Editing a minibinder against an alphaproteobacterial nucleotidyltransferase

The target was a nucleotidyltransferase from Alphaproteobacteria: MPRRSSEPSDDSKEYRRVRQAQAERFYREILAELLDAKLPFLVGGGYAVNVHTGARIPTKDLDIFTTRAELQRLLAHLNRGGRRVSIVDDKWLGKIYYGEYFVDVIFGSSNGMVPVQEGWFHHAREAQVLGLGVLVIDPTELIWSKAFIQKRFRHDGSDIANIILKQSSRIDWQRLVAYFDAHWEVLLSHLLIFRWIYPSERDAIPSWLLDELLERLNRQRELPPTAARICRGRMLSRSDYQNAVEVWGFLEAKGKCDNDQ

The starting minibinder was: MSIIEELFGEDMFEKLESKLDPEKLKKIREFMKKKDKELSSSSMSEEERIKKKRTLLRVLQEKLREEAYSSVKKKK

A model of the two together, with the target as the first chain:
């Protein structure tokens, strides 16, 4: 039996186990510290997906979400407590460090489309994460936050499909379509691929929503194409649509964060 | 009064219409009048006609906003 060298050794498995345990201890300490300080935050990302789908997929990162208005107070509190913190991108991302480990503090999106709003806290769900009672982003906002992540090496479409599968009756479809606004084609694409992935579960998506999006498509087809040579692809992936903007003569479309005032 | 207000109600595109040249506005008016006649002459219910007119206005507004943004970017 040739070619068995690719399986991890017992030392490699133990190393990964130790690193995962260290990371989770750090994450739990940060969550506990924020809860004790009564600083507002939501758990998103992979931990939230696991909560909503029942999956037990190992999660390498902790993503917490807060508003731009609360970001500086949150980071300052942790810094006074001795934590190393930084604002990595003043439009959407801060970080809390412990050695080589970190927690992402998200208050927007890199494309500017998904600001964290106060309303997310009103919709959030109580759940246990790392043994702590926390608020987790509602499935509705979680889908919205992941909808534009379509990169060569990162695509959140499976998370969206599985959230729809497990949480369809709890998704606020009216709120979801309102978030997408003019970008309803991105929503429709996720709904179409869900129907293809899980054909027995097509009724999870409300008929009125599909009817509405198809009506928009039909009316759009009655218009001539826009004369504007716009590429929206860099809202999904900066690198995968670089040539369209830099070589092929398209103008880059950009989103805006609500906190850009 | 804008052509869009005449066909679909109040002042929904005032900001975008002020950025468009008169010849383009004339073409838009002619297009919308043609579409309004087509929808009014169909056998569909009044409710269906209103919905289709509102959806057409929505997607036209999206197109016009993108075109206005593109014109500003090109001037730079």
């Amino acid at each position: 039996m040739p070619r068995r060298s690719s399986e991890p050794s017992d030392d490699s498995k133990e190393y990964r186990r130790v690193r995962q345990a260290q990371a989770e201890r750090f994450y739990r300490e940060i969550l506990a510290e924020l809860l004790d300080a009564k600083l507002p935050f939501l758990v998103g990302g992979g931990y939230a997906v696991n909560v909503h789908t029942g999956a037990r997929i190992p999660t390498k990162d902790l993503d917490i979400f807060t508003t731009r208005a609360e970001l500086q107070r949150l980071l300052a509190h942790l810094n006074r407590g001795g934590r190393r913190v930084s604002i990595v991108d003043d439009k959407w991302l801060g970080k809390i460090y412990y050695g080589e480990y970190f927690v992402d503090v998200i208050f927007g999106s890199s494309n500017g489309m998904v600001p964290v709003q106060e309303g997310w806290f009103h919709h959030a769900r109580e759940a246990q994460v790392l043994g702590l009672g926390v608020l987790v982003i509602d499935p509705t906002e979680l889908i919205w936050s992941k909808a534009f992540i379509q990169k060569r090496f990162r695509h959140d479409g499976s998370d969206i499909a599985n959230i729809i599968l497990k949480q369809s009756s709890r998704i606020d479809w009216q709120r979801l379509v309102a978030y997408f606004d003019a970008h309803w084609e991105v929503l429709l694409s996720h709904l179409l691929i869900f129907r293809w992935i899980y054909p027995s579960e097509r009724d999870a998506i409300p008929s009125w929503l599909l009817d509405e999006l198809l009506e928009r498509l039909n009316r759009q087809r009655e218009l001539p194409p826009t004369a504007a040579r716009i590429c929206r692809g860099r809202m999904l992936s900066r690198s995968d649509y670089q040539n369209a903007v830099e070589v092929w003569g398209f103008l880059e479309a950009k989103g805006k964060c609500d906190n850009d005032q | 009064m804008s052509i869009i207000e005449e066909l679909f109600g109040e002042d929904m595109f005032e900001k975008l219409e002020s950025k468009l040249d008169p010849e383009k506005l004339k073409k838009i008016r002619e297009f919308m009048k043609k579409k309004d006649k087509e929808l009014s002459s169909s056998s569909m219910s009044e409710e269906e006609r209103i919905k289709k007119k509102r959806t057409l206005l929505r997607v036209l507004q999206e197109k016009l906003r993108e075109e206005a943004y593109s014109s500003v970017k090109k001037k730079k």

All structures and binding outcomes here were predicted by computation, and none was measured.

With K35->S + E66->K, the predicted interaction was severely undermined, and the variant could not be placed reliably on the target. In the starting design, binder K35 formed a salt bridge with target E222, while binder E66 lay against target I230 and paired with R232. The edits removed both charge pairs and put a lysine near that arginine, and either change could have done the damage.

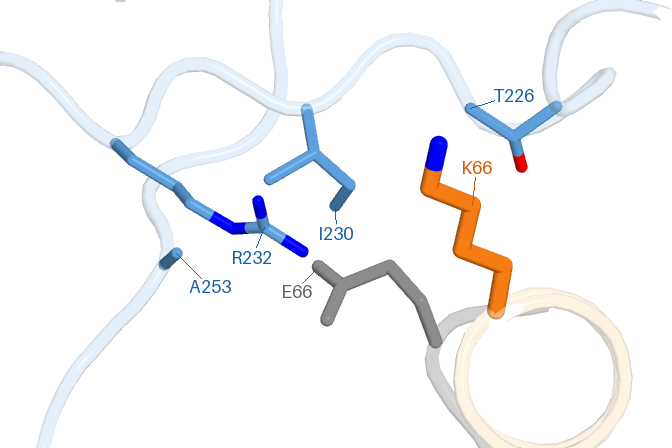
E66->K is laid onto the earlier pose, with the old side chain gray, the new one orange, and target T226, I230, R232 and A253 blue. These views use one predicted model apiece and draw its polar contacts as dashes; a bond that most other predictions lack is treated as absent in the text.

Next came E67->K + K73->L, modelled as a far looser binder than the start, again without a dependable pose. Binder E67 had hydrogen-bonded to target T226 and the backbone of A227, whereas binder K73 only grazed target L251 and E252. Lysine cannot replace glutamate as a hydrogen-bond acceptor, which made position 67 the likelier cause.

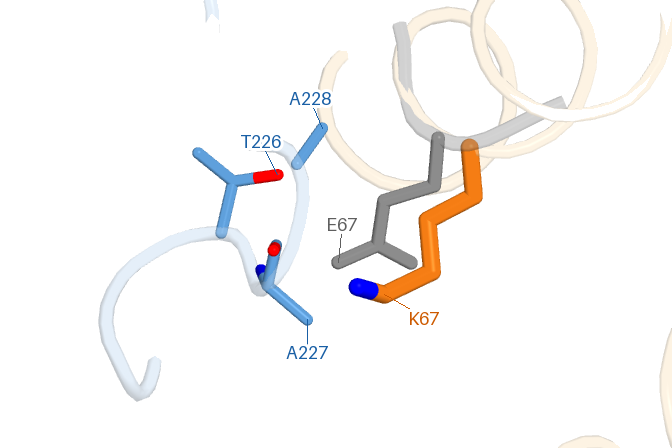
E67->K is laid onto the earlier pose beside target T226, A227 and A228.

There was reason to expect that I28->V + E66->L made binding stronger, and this variant became the working design. Binder position 28 had no steady contact before or after. Binder L66 gave up the salt bridge but rested against target I230, R232 and C257, while binder Y69 gained contacts with target I230 and the E252 backbone, and binder K73 with target L251. Leucine plausibly suited the nonpolar parts of this surface, although its effect was not isolated.

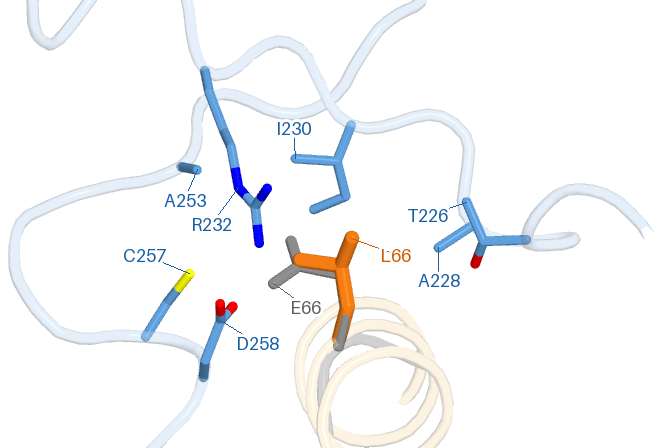
E66->L is shown among target residues including I230, R232 and C257.

The edits K35->L + V72->I weakened the computed interaction relative to the working design. Binder position 35 traded its salt bridge with target E222 for contact with R219, and binder position 72 stayed out of the interface. The pose also shifted, bringing binder K24, K27 and V28 onto target P224 while binder T55, L60 and K63 lost contacts. The new packing apparently did not make up for these losses.

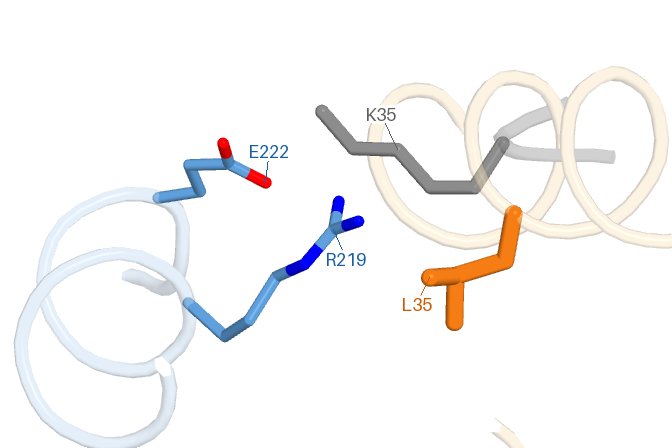
K35->L is shown with target R219 and E222.

F31->L + E62->M gave a much looser predicted binder than the working design, with no trustworthy placement. Binder F31 had leaned on target L223, and binder E62 had touched target A182 and hydrogen-bonded to W184. Leucine offers less surface than phenylalanine and methionine is a poor hydrogen-bond partner, so either edit might have removed an anchor.

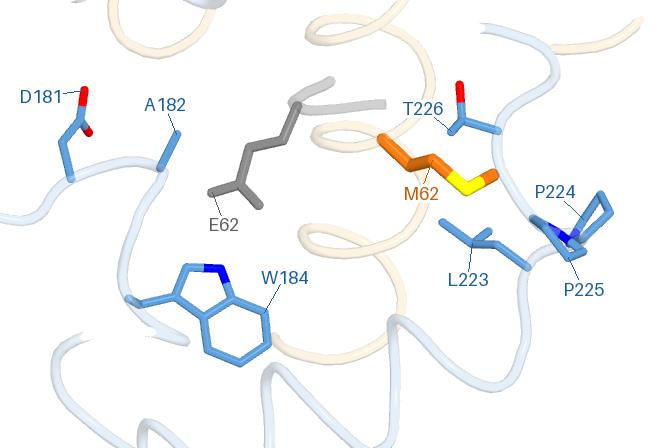
E62->M is laid onto the earlier pose among target residues including D181, A182 and W184.

The variant K24->R + K35->H was expected to bind more strongly than the working design, and both edits were kept. Binder K24 had lacked a steady partner, but R24 lay along target P224 and A227 and hydrogen-bonded to the P225 backbone. Binder H35 touched target R219, as leucine had, yet also held E222 with a hydrogen bond in place of the salt bridge. Binder K27 and V28 settled onto target P224 and binder F31 onto target R219, while binder K63 lost some packing. Both new residues combined surface contact with a polar bond, so either could have contributed.

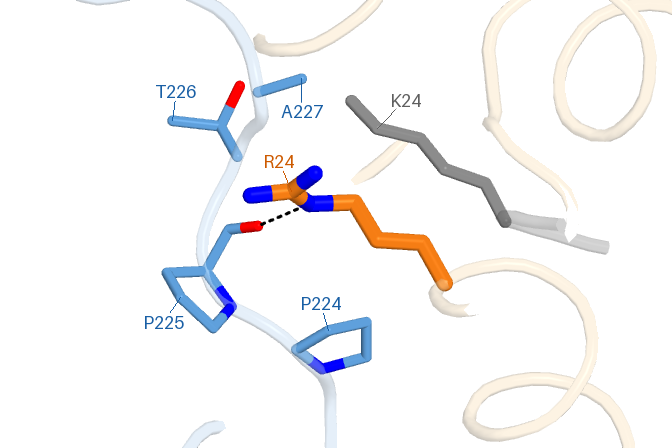
K24->R is shown near target P224, P225, T226 and A227, with the old binder laid onto the new pose.

With S70->G + K73->L, the modelled interaction was reinforced, and the pair was carried forward. Binder S70 had rested on target A228, and glycine only brushed A228 and I230. Binder K73 by then had no steady contact, whereas L73 lay against target I230 and L251, a natural hydrophobic match. Binder L66 also reached target T226 and binder K74 reached target A228, though binder Y69 left target I230. The leucine offered the simplest explanation, but glycine may have made room. The result also pointed to E67->K as the trouble in the earlier pairing with K73->L.

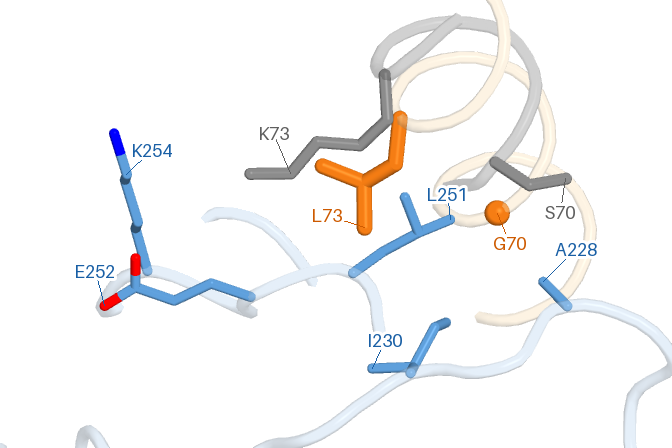
K73->L and S70->G are shown with target A228, I230, L251, E252 and K254.

R24->Y + Y69->F was evaluated next, and it was predicted to bind far more loosely than the working design, without a reliable pose. Binder Y69 had been lying on target A253, C257 and D258 and hydrogen-bonding to the K254 backbone, and phenylalanine lacks its hydroxyl. At binder position 24, tyrosine replaced the arginine that had bonded to the backbone of target P225. Two links to the target backbone were thus at risk together, and their shares could not be separated.

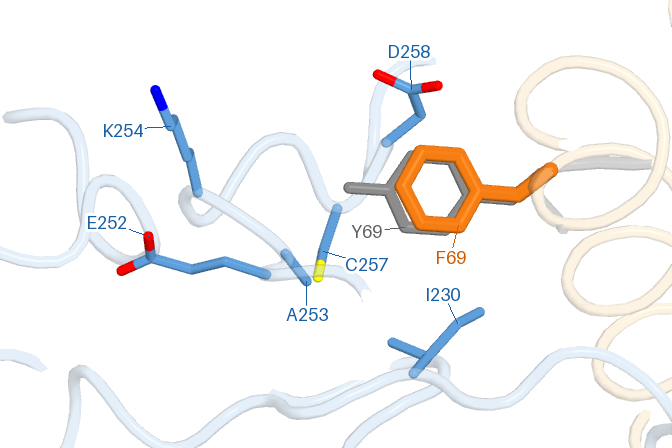
Y69->F is shown among target residues including A253, K254, C257 and D258.

The expectation for K15->E + L73->G was weaker binding than the working design. Binder position 15 made no lasting contact with either side chain. Glycine at binder position 73 lost the hold on target I230 and L251, and binder Y69 and K74 let go of target K254 and A228, although Y69 returned to target I230. This supported a real role for the leucine, and glycine may also have loosened the helix.

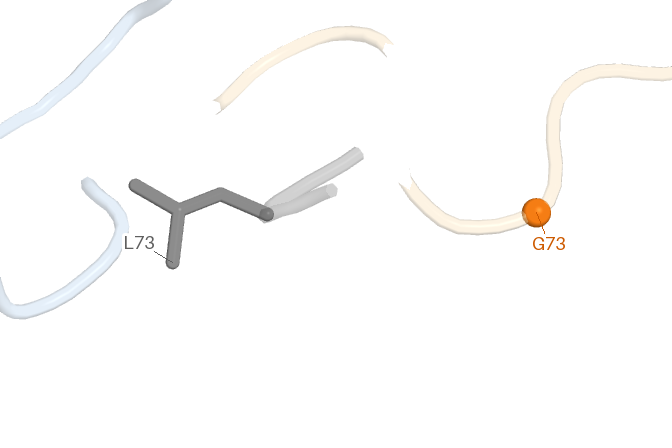
L73->G is shown with the old binder laid onto the new pose, with no target residue near enough to be drawn.

With R24->F + K27->R, the predicted interaction was weakened. Both binder positions still touched target P224, but F24 lacked the arginine's contact with target A227 and its bond to the P225 backbone. Binder V28 also left target P224, and binder E67 lost its bond to target T226. New contacts from binder T55 and V59 to target E212 and Q220 evidently fell short, suggesting that covering the proline was only part of the job at position 24.

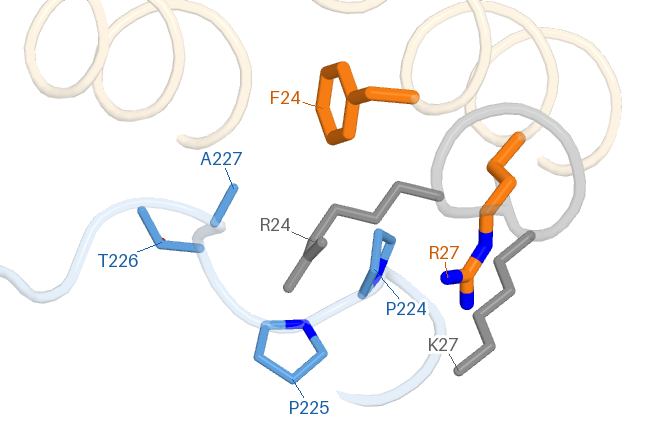
R24->F and K27->R are shown with target P224, P225, T226 and A227.

Then came V28->T + K34->F, computed to be a far looser binder than the working design. Binder position 28 moved from target P224 to L223, and binder position 34 went from a salt bridge with target E222 to no stable contact. Farther off, binder L73 lost target I230. Either the missing charge pair or a hydroxyl placed against a nonpolar patch could have been costly.

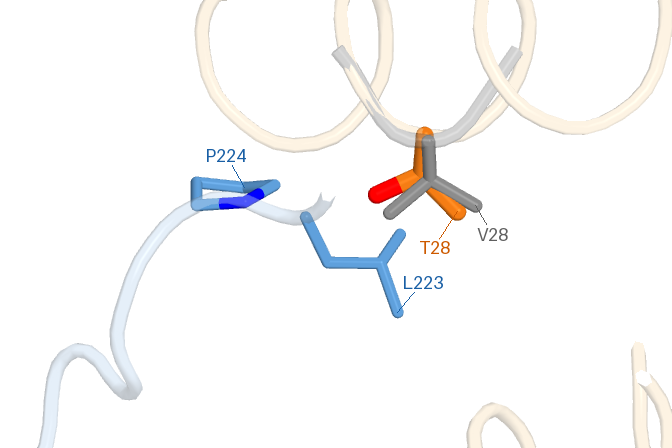
V28->T is shown beside target L223 and P224.

There was reason to expect that V28->I + L73->I made binding weaker. Binder I28 kept the valine's contact with target P224, but binder I73 no longer reached target I230 or L251, and binder E67 exchanged its bond to target T226 for one to the A227 backbone. Isoleucine branches closer to the backbone than leucine does, so shape seemed to matter at position 73 as well as hydrophobicity.

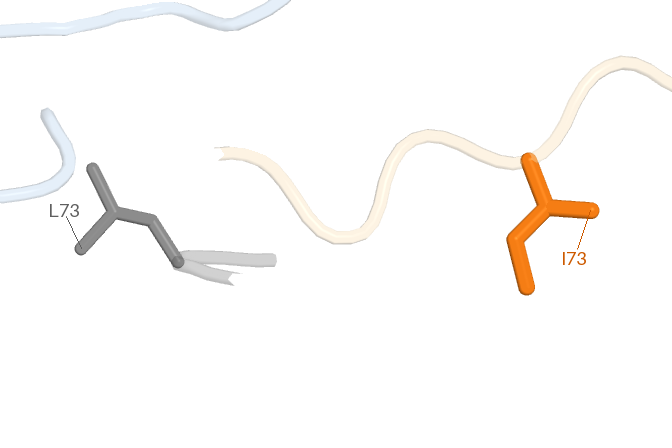
L73->I is shown with the old binder laid onto the new pose, and no target residue lies close enough to appear.

F31->I + E67->L sharply undermined the modelled interaction and left the pose uncertain. Binder F31 had spanned target R219, E222 and L223, and binder E67 had both touched and hydrogen-bonded to target T226. Isoleucine lacks the broad ring, and a leucine side chain cannot make that bond. Both variants that replaced E67 had now fared very badly, though each carried a second edit.

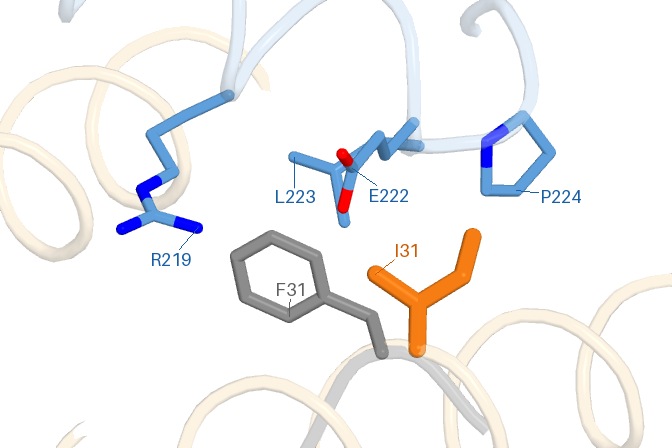
F31->I is shown with target R219, E222, L223 and P224.

The variant R24->K + K52->Y came out as a looser predicted binder than the working design. Binder K24 retained target P224 but lost A227 and the P225 backbone bond, much as phenylalanine had. Binder Y52 removed a positive charge from beside target R219, which might have helped, but it only skimmed target E215. The repeated pattern at position 24 suggested that arginine's reach and hydrogen bonding counted for more than charge alone.

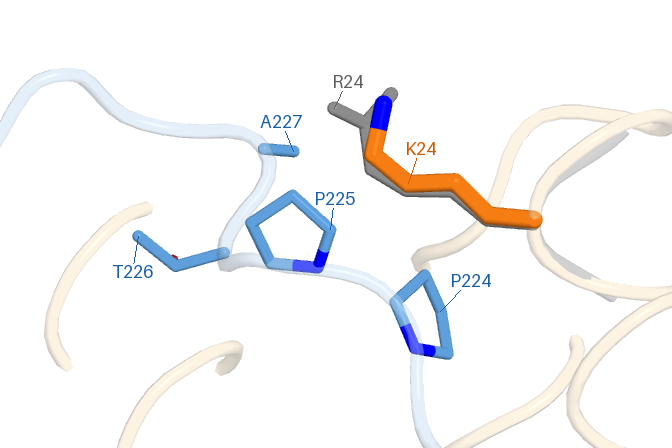
R24->K is shown with target P224, P225, T226 and A227.

K27->R + F31->V was expected to make binding neither stronger nor weaker, and the working design stayed as it was. Binder K27 had only rested on target P224, whereas R27 also touched L223 and hydrogen-bonded to the target backbone at R221, E222 and L223. Binder V31 kept target E222 and L223 but lost R219. Since R27 had made no such bonds alongside F31, the smaller valine may have opened the way for it, with gain and loss roughly cancelling.

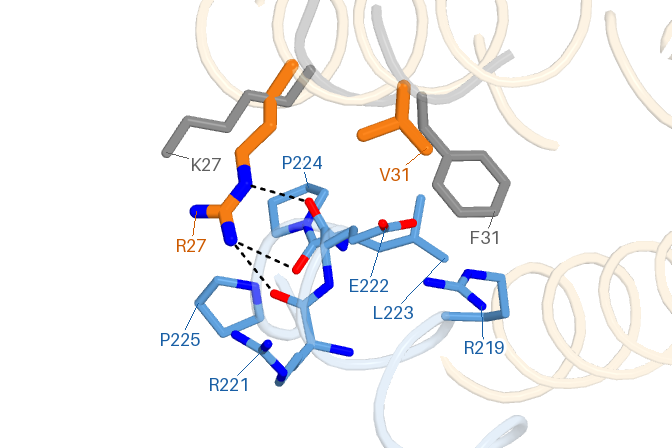
K27->R and F31->V are shown among target residues including R219, R221, E222, L223 and P224.

With S2->G + Y69->E, the predicted interaction was reinforced, and both edits were kept. Binder position 2 had no steady contact in either form. Binder position 69 gave up target A253, K254, C257 and D258, instead lying on target I230 and forming a salt bridge with R232. Binder R65 gained a salt bridge with target D181, while binder L66 left target I230. The glutamate was the likelier contributor, since it gave R232 an acidic partner like the one removed by E66->L.

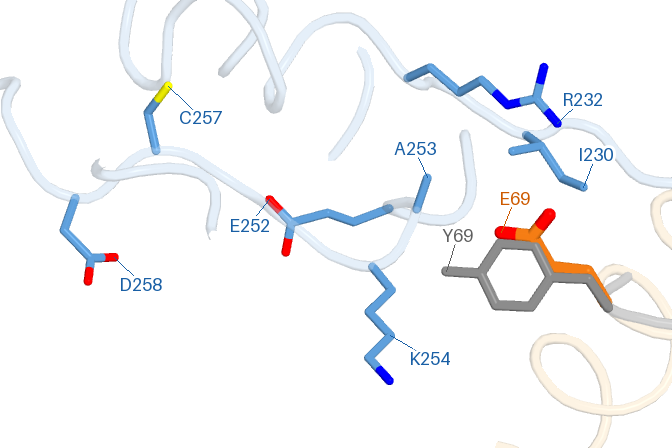
Y69->E is shown among target residues including I230, R232, A253 and K254.

That variant was the best overall, with a confidently modelled interface and far better predicted binding than the start. It carried S2->G + K24->R + I28->V + K35->H + E66->L + Y69->E + S70->G + K73->L, and its sequence was: MGIIEELFGEDMFEKLESKLDPERLKKVREFMKKHDKELSSSSMSEEERIKKKRTLLRVLQEKLRLEAEGSVLKKK

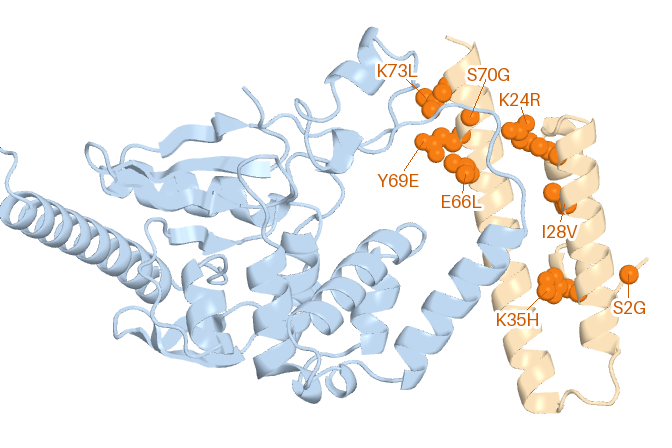
The whole final complex is shown with the target pale blue, the binder pale orange, and the side chains that differ from the start as orange spheres.

The predictions favored a binder that engaged this target with two helices, although paired edits left each single preference an inference. On one helix, they favored arginine at binder position 24 for the target P225 backbone, K27 and V28 against target P224, and a nonpolar residue at 31 over target L223, where phenylalanine served and valine was tolerated alongside R27. At binder positions 34 and 35, they favored side chains able to bond to target E222, here lysine and histidine.

On the other helix, the favored design met target D181 with binder R58 and R65, and used glutamates at 62, 67 and 69 for target W184, T226 and R232, respectively. Binder T55, L56 and V59 packed along the target helix around R216 and R219. Leucine was favored at binder position 66, and again at 73, where it reached target I230 and L251 with glycine at binder position 70. The predictions went against variants that put lysine at 66, replaced E62 or E67, removed a polar partner of target E222, exchanged R24 for lysine or an aromatic residue, or swapped L73 for glycine or isoleucine.